# Fitting an antibody Fv to the helix, strand and loop surface of CutA

The binder covers a mixed surface on the divalent-cation tolerance protein CutA from Alphaproteobacteria: helices on one side, beta strands on the other, and loops between them. Aromatic and acidic side chains are both present, along with backbone groups available for hydrogen bonding.

Target sequence: MSDIAIVHATFASSEEAETIGRRMVEERIAACVNLLGPCTSIYRWQGKVETATEHRALFKTTPQLARELADQIAALHGYDLPVIEIWPAAAGDAVAGWIDDSTR

Starting Fv: VH: EVQLVQSGAEVKKPGSSVKVSCKASGGTLSKSKVSWVRQAPGQGLEWMGGIIPRLDLTNYAQKFQGRVTITADESTSTAYMELSSLRSEDTAVYYCARFPKGPYKPDITSWGQGTLVTVSS VL: NFMLTQPHSVSESPGKTVTISCTRSSGSIRGNKVYWYQQRPGSAPTTVIYRNSERPSGVPDRFSGSIDSSSNSASLTISGLKTEDEADYYCQSWDSQVDRVVFGGGTKLTVL

The two are predicted to dock like this:
């Protein structure tokens, strides 16, 4: 098992998630992206509990690129306060090697 | 506050094309979705399509697919809508608008002043 | 895909209260925020309610918006009705699955 990083983000639309996801893979900042589809978000905003539909993506990259990936997603994201999370993870050595070879 | 200013009214013949511009001032369009909405005389608002300029991400209403092209120029903060193969039923006021989307966006909708396009023989 | 259905027209006397409904045909009304626009003849639409119930600066507090999950609808309420409120009113929401803006058909408000 070797260390990898997962970056999770939610988006206002599936087309936004796909467009940003594709760009991060093309620029080799992520090895891949999984478009997980819609979710129902329940959250507190400006003193009220609100509900909305969002669209999720999981990005896989190296621990060394995780912060740059999160920063690049935020720069392209349409929200004022995008929730972008980095999850440390482990994968089998062959998978971690493929992730390393697929990124900068 | 972002203000949207559109190009002036046009008179066109059937079969021709029209290109309407929408320039933002007091802000940027780059991460916002800029949409085009038309309103035929006596009719409701009809969404045609939109663009997120930073992403060059476009989508179009099915009714206009193949006839409409929406583009943007970030350097001039200007969006464009081109409608081809014009017919008399395309006579309408064409608005650009910046619609907020998503749960965390605090902005209100900004509307352009509208551009009358008249299609007549 | 979903539709937003509004009554074609409503009328009421000055000083009274009117409510304009906006019913979503599928998916939850709570999934995406509802906006309300006022349009007078010859003018561009202007926002009178955003994010279901918020008023922009300059919109009188007699304009209010709400949503109702049980009927899957939004409502625009105008109290203390004035003759200047005579206009077309549109609700609008977002279809995030296909990334589209969806308008209601519009309601003509007549102040008698």
């Amino acid at each position: 098992m070797s260390d990898i990083a997962i970056v999770h983000a939610t988006f206002a639309s599936s087309e936004e998630a796909e467009t940003i996801g594709r760009r991060m893979v093309e620029e080799r900042i992520a090895a891949c992206v999984n478009l997980l589809g819609p979710c129902t978000s329940i959250y507190r905003w400006q003193g009220k509990v609100e509900t909305a539909t969002e669209h999720r993506a999981l990005f896989k990259t190296t621990p060394q690129l995780a912060r740059e990936l999160a920063d690049q997603i935020a720069a392209l994201h349409g929200y004022d306060l995008p929730v972008i999370e980095i999850w440390p993870a482990a994968a089998g050595d062959a998978v971690a090697g493929w992730i390393d070879d697929s990124t900068r | 506050e972002v203000q949207l200013v559109q190009s002036g009214a046009e008179v066109k013949k059937p079969g021709s094309s029209v290109k309407v511009s929408c320039k933002a001032s007091g802000g940027t369009l780059s991460k916002s979705k800029v949409s085009w909405v038309r309103q035929a005389p006596g009719q409701g608002l009809e969404w045609m399509g939109g663009i997120i300029p930073r992403l060059d991400l476009t989508n179009y209403a099915q009714k206009f697919q193949g006839r409409v092209t929406i583009t943007a120029d970030e350097s001039t903060s200007t969006a464009y809508m081109e409608l081809s193969s014009l017919r008399s039923e395309d006579t309408a006021v064409y608005y650009c608008a910046r619609f907020p989307k998503g749960p965390y966006k605090p902005d209100i909708t900004s509307w352009g002043q509208g551009t009358l396009v008249t299609v007549s023989s | 895909n979903f539709m937003l259905t509004q009554p074609h027209s409503v009328s009421e006397s000055p000083g009274k209260t009117v409510t304009i409904s906006c019913t979503r045909s599928s998916g939850s009304i709570r999934g995406n925020k509802v906006y309300w626009y006022q349009q007078r003849p010859g003018s561009a639409p202007t926002t009178v309610i955003y994010r279901n119930s918020e008023r922009p600066s300059g919109v009188p507090d007699r304009f209010s918006g709400s949503i109702d999950s049980s009927s899957n609808s939004a409502s625009l309420t105008i109290s203390g009705l004035k003759t200047e409120d005579e206009a077309d009113y549109y609700c609008q929401s977002w279809d995030s699955q296909v990334d589209r803006v969806v308008f209601g058909g519009g309601t003509k408000l007549t102040v008698l």

Numbering runs sequentially along each chain and follows no antibody scheme. Every structure and effect on binding here is computed, with an interface score standing in for experiment. Each variant is built on and compared with the best design so far, called the template.

## Heavy-chain CDR3 and the loop at target D80

The first variant swaps heavy-chain P to R at position 106 and light-chain W to Y at position 94. The proline only grazes target D80, and the tryptophan has no steady contact with the target.

Predicted affinity increases, and both swaps enter the template. The arginine lies against target W45 and D80 and hydrogen-bonds to D80 through its backbone, while the tyrosine meets target S13. Nearby, heavy-chain Y104 gives up target E54 and gains a backbone hydrogen bond with D80. Replacing proline frees an amide NH and relaxes the backbone, which may help the loops fit together, though either swap could contribute.

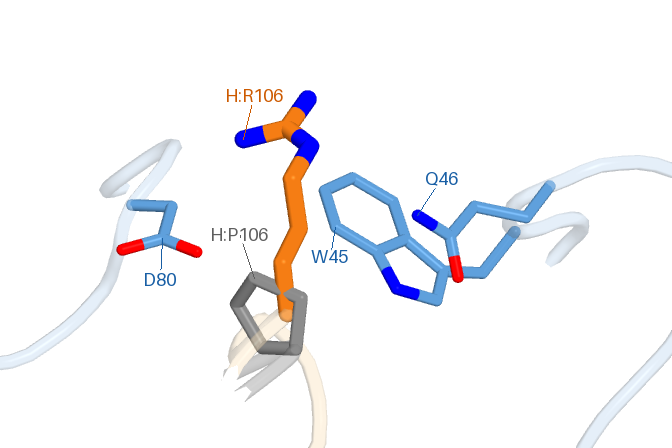
Heavy-chain P to R at position 106 near target W45, Q46 and D80, with the old side chain gray, the new one orange and target residues blue. Dashes in these pictures mark polar contacts in a single prediction; the text goes by what most predictions agree on, which may be fewer bonds.

Next come heavy-chain K to P at position 105 and R to G at position 106. The lysine hydrogen-bonds to the backbone of target G78, touches Y79 and forms a salt bridge with D80; the arginine contacts W45 and D80.

This variant is far inferior by the score and cannot be placed reliably on the target. A rigid proline beside a flexible glycine plausibly changes the loop's shape, besides removing two positive charges near an acid.

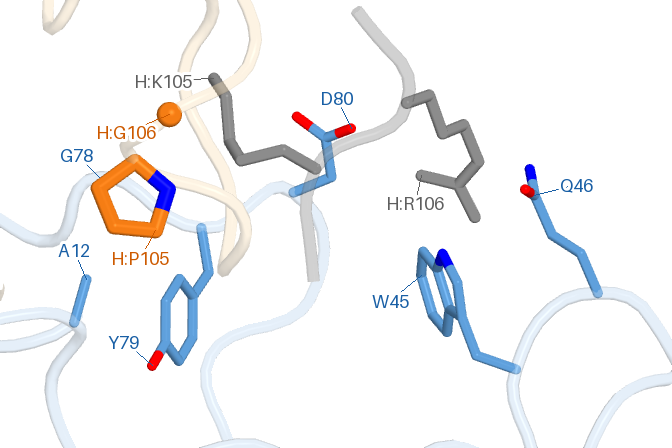
Heavy-chain K to P at position 105 and R to G at position 106, laid onto the template's pose near target W45, G78, Y79 and D80.

## Around target E15 and H55

Heavy-chain L to I at position 57 is paired with light-chain D to S at position 99. Both original residues touch target E15, the aspartate despite their shared negative charge. The aspartate also contacts target S13.

The pair is predicted to be very harmful. The isoleucine keeps E15 and adds target T19, but the serine hardly reaches S13 or E15, and light-chain S96 loses its packing against target H55. Lost contact may outweigh any relief from charge repulsion.

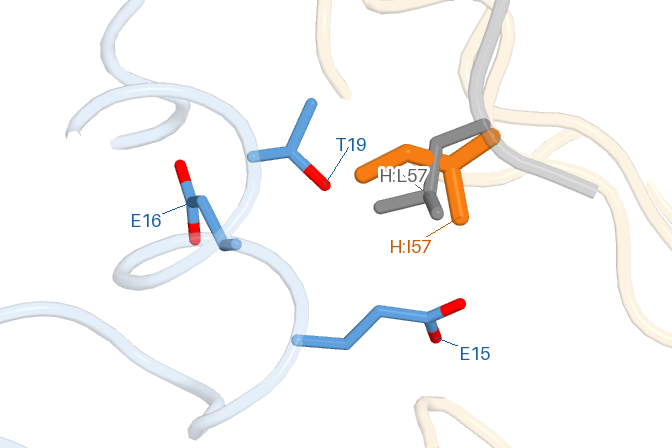
Heavy-chain L to I at position 57 beside target E15, E16 and T19.

The same neighbors of target E15 now take larger side chains: heavy-chain L to Y at position 57 and light-chain D to R at position 99.

Predicted affinity decreases sharply, and no dependable binding geometry emerges. Arginine beside glutamate looks attractive on paper, but there may be too little room for one or both replacements.

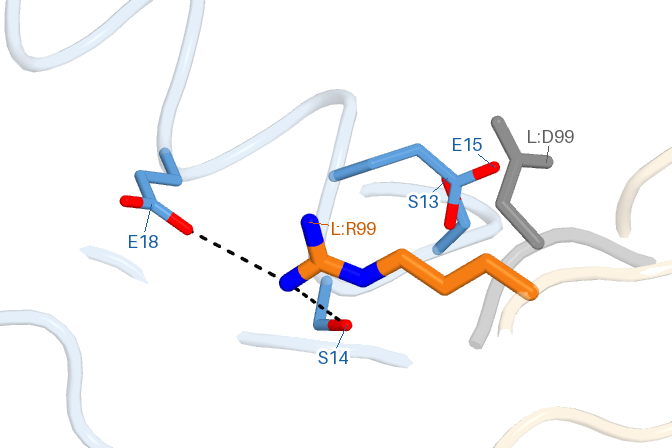
Light-chain D to R at position 99 near target S13, S14, E15 and E18.

Another variant combines heavy-chain R to W at position 54 with light-chain S to V at position 96. The arginine rests on target L76. The serine touches target S13 and H55, hydrogen-bonds to H55 and shares a backbone hydrogen bond with S14.

By the score, the result is much inferior. Its placement is too uncertain for contacts to explain the loss, although added bulk and a missing hydroxyl are both candidates.

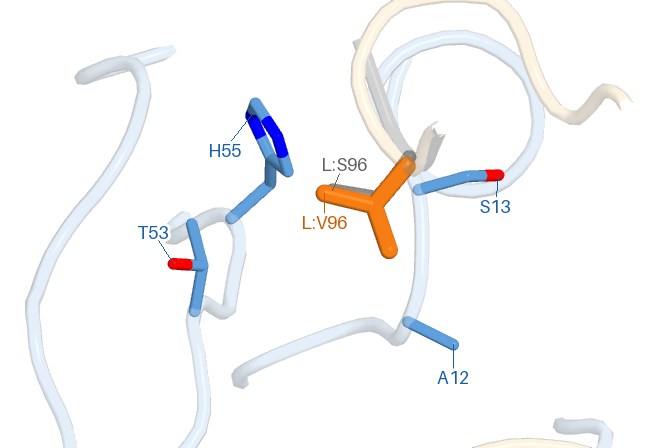
Light-chain S to V at position 96 among target A12, S13, T53 and H55.

Light-chain S to V at position 96 appears again, with light-chain Q to K at position 97. The glutamine touches target H55 and hydrogen-bonds to S14 through its backbone.

Predicted affinity decreases. Valine contacts target A12, T53 and H55 without the serine's hydrogen bonds, and lysine keeps the S14 bond but leaves H55. Nonpolar contact seems a poor substitute for polar pairing here. The milder loss hints that the tryptophan added to the previous variant's trouble.

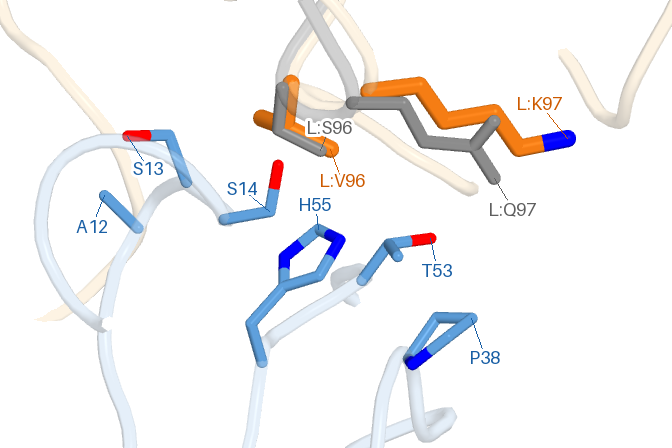
Light-chain S to V at position 96 and Q to K at position 97 near target A12, S14, T53 and H55.

Two light-chain charges are then exchanged for rings: R to F at position 51 and D to Y at position 99. The arginine forms a salt bridge with target E50, and the aspartate sits against S13 and E15.

These swaps are predicted to be strongly harmful, leaving no trustworthy model of the complex. Phenylalanine cannot supply the salt bridge, but its share of the loss is unknown.

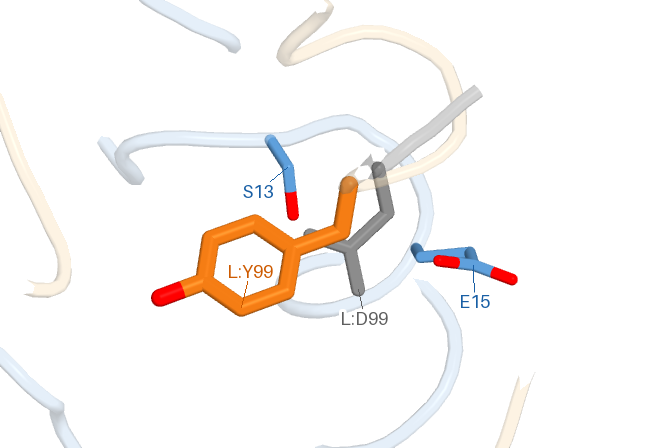
Light-chain D to Y at position 99 beside target S13 and E15.

## The strand at target E50 and the helix end at A74

The light chain next receives K to P at position 33 and E to N at position 54. The lysine lies against target E50 in a salt bridge and hydrogen-bonds to the T51 backbone. The glutamate forms a salt bridge with target K48.

The variant is superior by the score and becomes the template. Proline only brushes target Y43, T51 and A52, while asparagine touches and hydrogen-bonds to K48. Light-chain R51 gains a hydrogen bond to target Q46 and packing against E50, and the heavy-chain K105 backbone bonds to target W45, although light-chain S96 loses some packing. Exposed salt bridges often contribute little because water competes for the charges, so better seating of the neighbors may more than repay their loss.

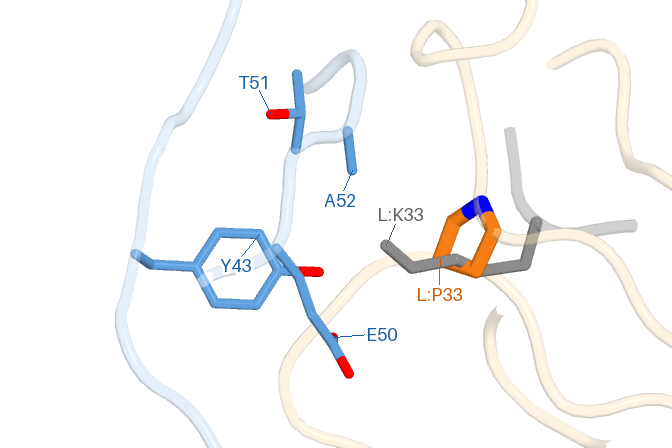
Light-chain K to P at position 33 near target Y43, E50, T51 and A52.

In the heavy chain, K to W at position 31 accompanies G to M at position 102. The lysine hydrogen-bonds to the backbones of target A74, A75 and H77, while the glycine lightly touches A12 and Y79.

A large decrease in predicted affinity follows, with no reliable bound arrangement. Lysine suits the free carbonyls at a helix end, and tryptophan probably cannot serve them as well. Methionine may also crowd the space glycine leaves open.

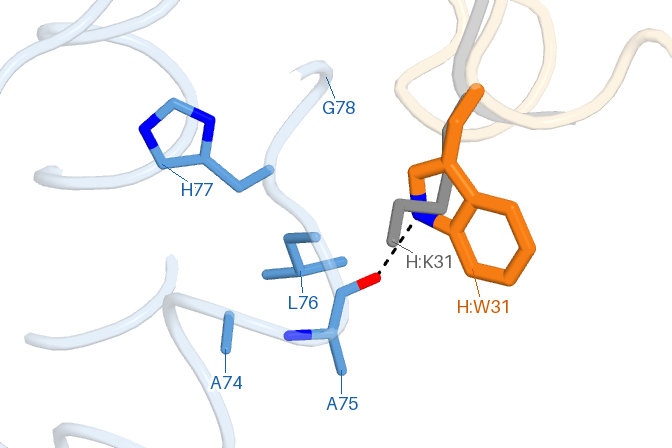
Heavy-chain K to W at position 31 beside target A74 through G78.

Back in the light chain, the swaps are N to H at position 32 and R to Y at position 51. The asparagine skims target T51, A52 and T53; the arginine engages Q46 and E50.

This combination is far inferior by the score. Histidine contacts target T53, and tyrosine touches E50 and hydrogen-bonds to Y43, but the salt bridge and Q46 bond disappear. Heavy-chain Y104 also loses its hold on target D80 and V83, suggesting that the disturbance spreads across the interface.

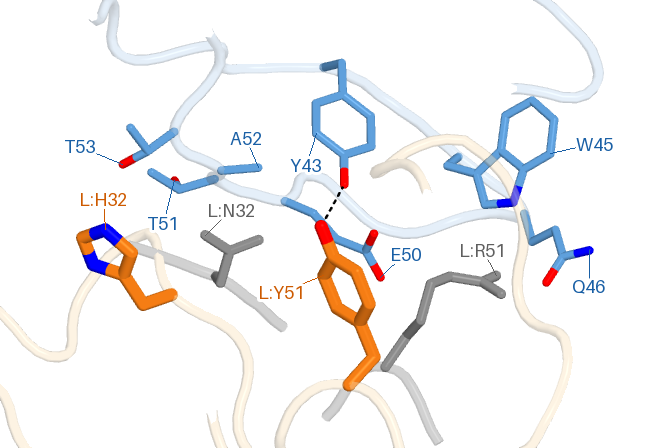
Light-chain R to Y at position 51 and N to H at position 32 near target Y43, Q46, E50 and T53.

## The aromatic patch of target Y43, W45 and Y79

Heavy-chain Y to N at position 104 comes with light-chain Y to Q at position 94. The heavy-chain tyrosine nestles against target Y43, W45, Y79 and V83 and shares a backbone hydrogen bond with D80. The light-chain tyrosine now only grazes target A12 and S13.

The swaps are predicted to be harmful. Asparagine keeps Y79 and bonds to the target backbone at G78 and D80, while glutamine finds no steady partner. The new hydrogen bonds apparently do not make up for the ring's broad contact.

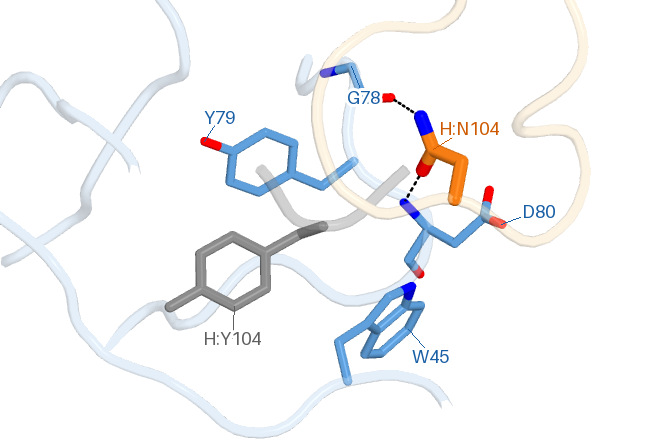
Heavy-chain Y to N at position 104, with the template laid onto the new pose near target W45, G78, Y79 and D80.

The following variant swaps heavy-chain Y to G at position 104, in the same aromatic patch, and light-chain R to L at position 30, where the arginine rests against target T51.

Predicted affinity decreases. Glycine scarcely reaches target W45 and D80, and leucine makes only faint contact with T51. Heavy-chain P103 picks up W45, but probably cannot cover for a whole missing ring.

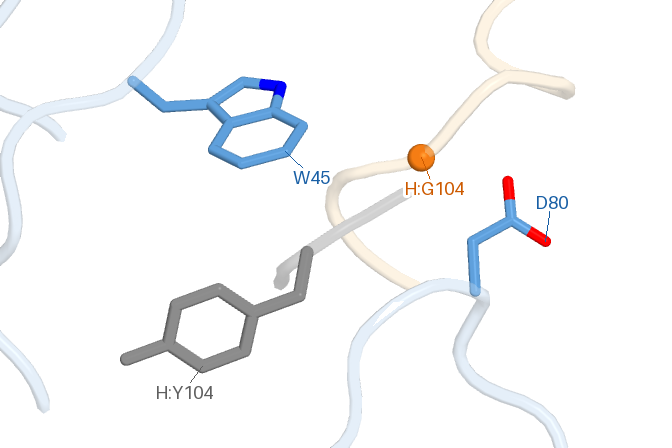
Heavy-chain Y to G at position 104, with the template laid onto the new pose near target W45 and D80.

Heavy-chain Y to D at position 104 is then combined with light-chain D to S at position 99, changing the residues that meet the aromatic patch and target S13 and E15.

The score rates this variant far inferior. The new aspartate touches target Y79 and bonds to the D80 backbone, the serine makes little contact, and heavy-chain K105 and R106 lose hydrogen bonds to the target loop. An acid near D80 may be costly, though the serine also appears in an earlier large loss.

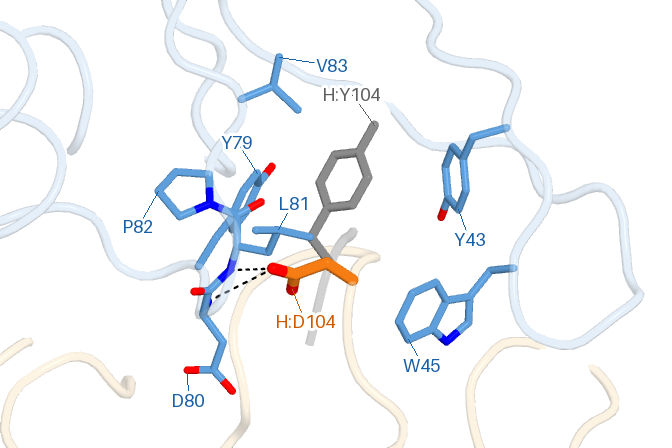
Heavy-chain Y to D at position 104 among target Y43, W45, Y79, D80 and V83.

Another pairing is heavy-chain Y to N at position 104 with heavy-chain R to P at position 106. Both outgoing residues touch target W45 and hydrogen-bond to D80 through their backbones.

The predicted effect is harmful. Asparagine contacts target Y79 and L81 and bonds to the D80 and L81 backbones, while proline only skims D80. Both positions lose their packing against W45, which again suggests that backbone bonds alone do not satisfy this patch.

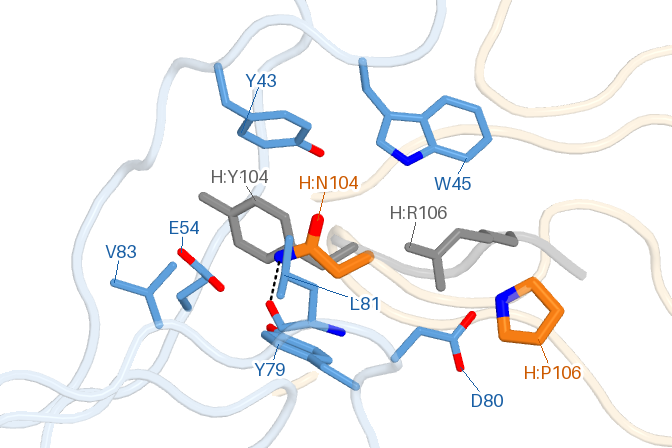
Heavy-chain Y to N at position 104 and R to P at position 106 near target W45, Y79, D80 and L81.

Next are heavy-chain P to E at position 103 and light-chain R to T at position 51. The proline fits against target Y43, A52, E54 and Y79, and the arginine bonds with Q46 and E50.

Predicted affinity decreases steeply. Glutamate retains target Y43 and A52 but loses E54 and Y79, threonine hardly reaches E50, and heavy-chain Y104 and K105 lose hydrogen bonds. Adding an acid while removing a base is probably a poor match for this acidic strand.

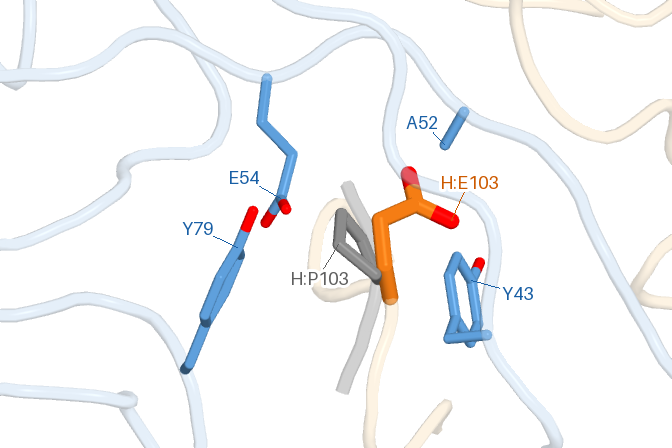
Heavy-chain P to E at position 103 beside target Y43, A52, E54 and Y79.

## Polar contacts around the aromatic patch

Light-chain R to D at position 51 is tested with light-chain S to T at position 96. The arginine pairs with target Q46 and E50, and the serine with S14 and H55.

Together they are predicted to be very harmful. Threonine preserves the serine's hydrogen bonds and adds contact with target A12, whereas aspartate puts a negative charge beside E50. Heavy-chain R106 also loses its packing against target W45 and D80. The charge reversal is the likelier cause, though it is not tested alone.

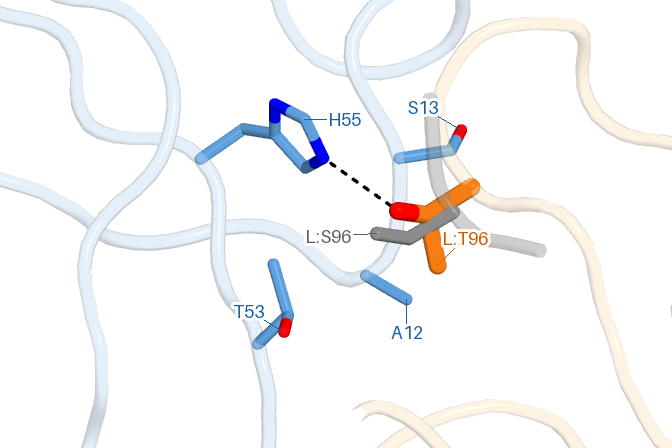
Light-chain S to T at position 96 near target A12, S13, T53 and H55.

A further light-chain variant carries R to I at position 51 and D to N at position 99. The arginine's partners are again target Q46 and E50, and the aspartate's are S13 and E15.

It is greatly inferior by the score. Asparagine keeps the aspartate's packing without the like charge, while isoleucine loses Q46 and only grazes E50. That points toward the missing arginine, without clearing the asparagine.

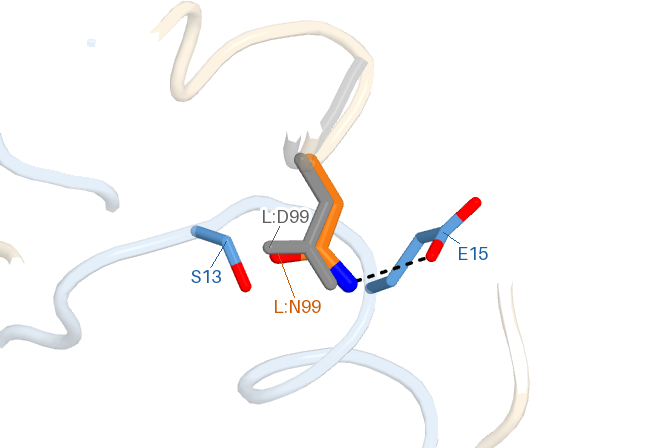
Light-chain D to N at position 99 beside target S13 and E15.

Heavy-chain K to H at position 105 is paired with light-chain R to Y at position 30. The lysine hydrogen-bonds to target W45 and G78, touches Y79 and forms a salt bridge with D80. The arginine lies against target T51.

Predicted affinity increases, and both swaps are kept. Histidine retains the backbone bond to W45 and the Y79 contact but gives up the G78 bond and the salt bridge. Tyrosine still touches T51, and the charge of light-chain D99 no longer sits close to target E15. Rings may cost less to immobilize than long, flexible side chains, but the contacts do not clearly explain the gain.

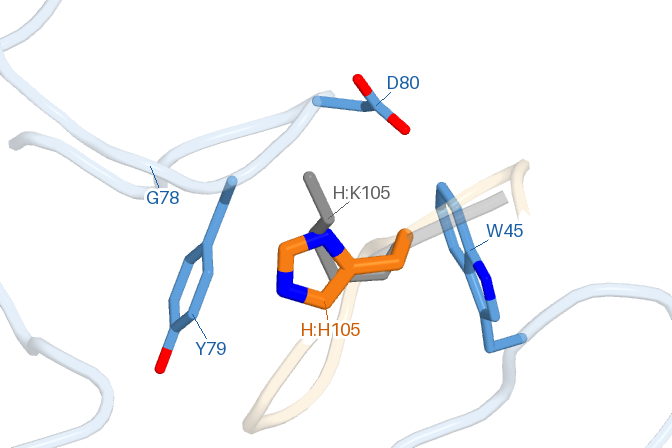
Heavy-chain K to H at position 105 near target W45, G78, Y79 and D80.

## The whole interface

That variant is the best overall. It is far superior to the start by the score, and its interface is predicted with confidence.

Final Fv: VH: EVQLVQSGAEVKKPGSSVKVSCKASGGTLSKSKVSWVRQAPGQGLEWMGGIIPRLDLTNYAQKFQGRVTITADESTSTAYMELSSLRSEDTAVYYCARFPKGPYHRDITSWGQGTLVTVSS VL: NFMLTQPHSVSESPGKTVTISCTRSSGSIYGNPVYWYQQRPGSAPTTVIYRNSNRPSGVPDRFSGSIDSSSNSASLTISGLKTEDEADYYCQSYDSQVDRVVFGGGTKLTVL

It carries heavy-chain H105 and R106 and light-chain Y30, P33, N54 and Y94.

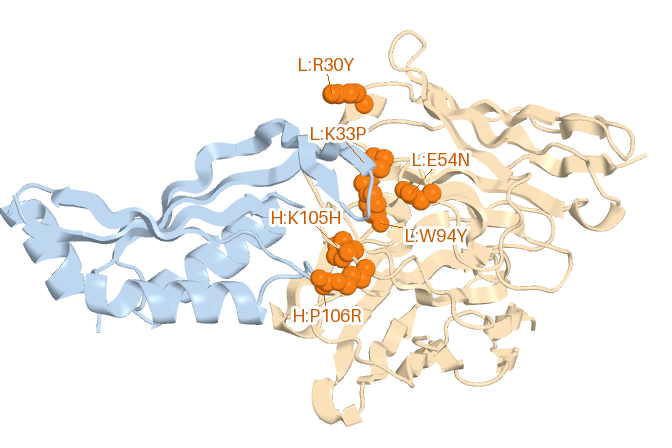
The whole final complex, with the target pale blue, the binder pale orange and side chains that differ from the start as orange spheres.

Because the swaps come in pairs, preferences at single positions are inferences. The predictions favor a heavy-chain CDR3 that covers target Y43, W45 and Y79 while hydrogen-bonding to D80 through its backbone. That means a compact proline at 103, an aromatic ring at 104, histidine at 105 and arginine in preference to proline at 106. Toward the helices, they favor keeping heavy-chain K31 for the backbone carbonyls, along with R54 and L57.

In the light chain, the predictions favor a long, positive side chain at 51 for target Q46 and E50, a small hydrogen-bonding residue at 96, and aspartate at 99 despite nearby target E15. Every variant that changes light-chain R51 or D99 is far inferior by the score, whereas the salt bridges from light-chain 33 and 54 and heavy-chain 105 appear dispensable. The changes to avoid, on these predictions, are bulky replacements facing the helices, new acids beside target E50, E54 or D80, and loss of the ring that covers the aromatic patch.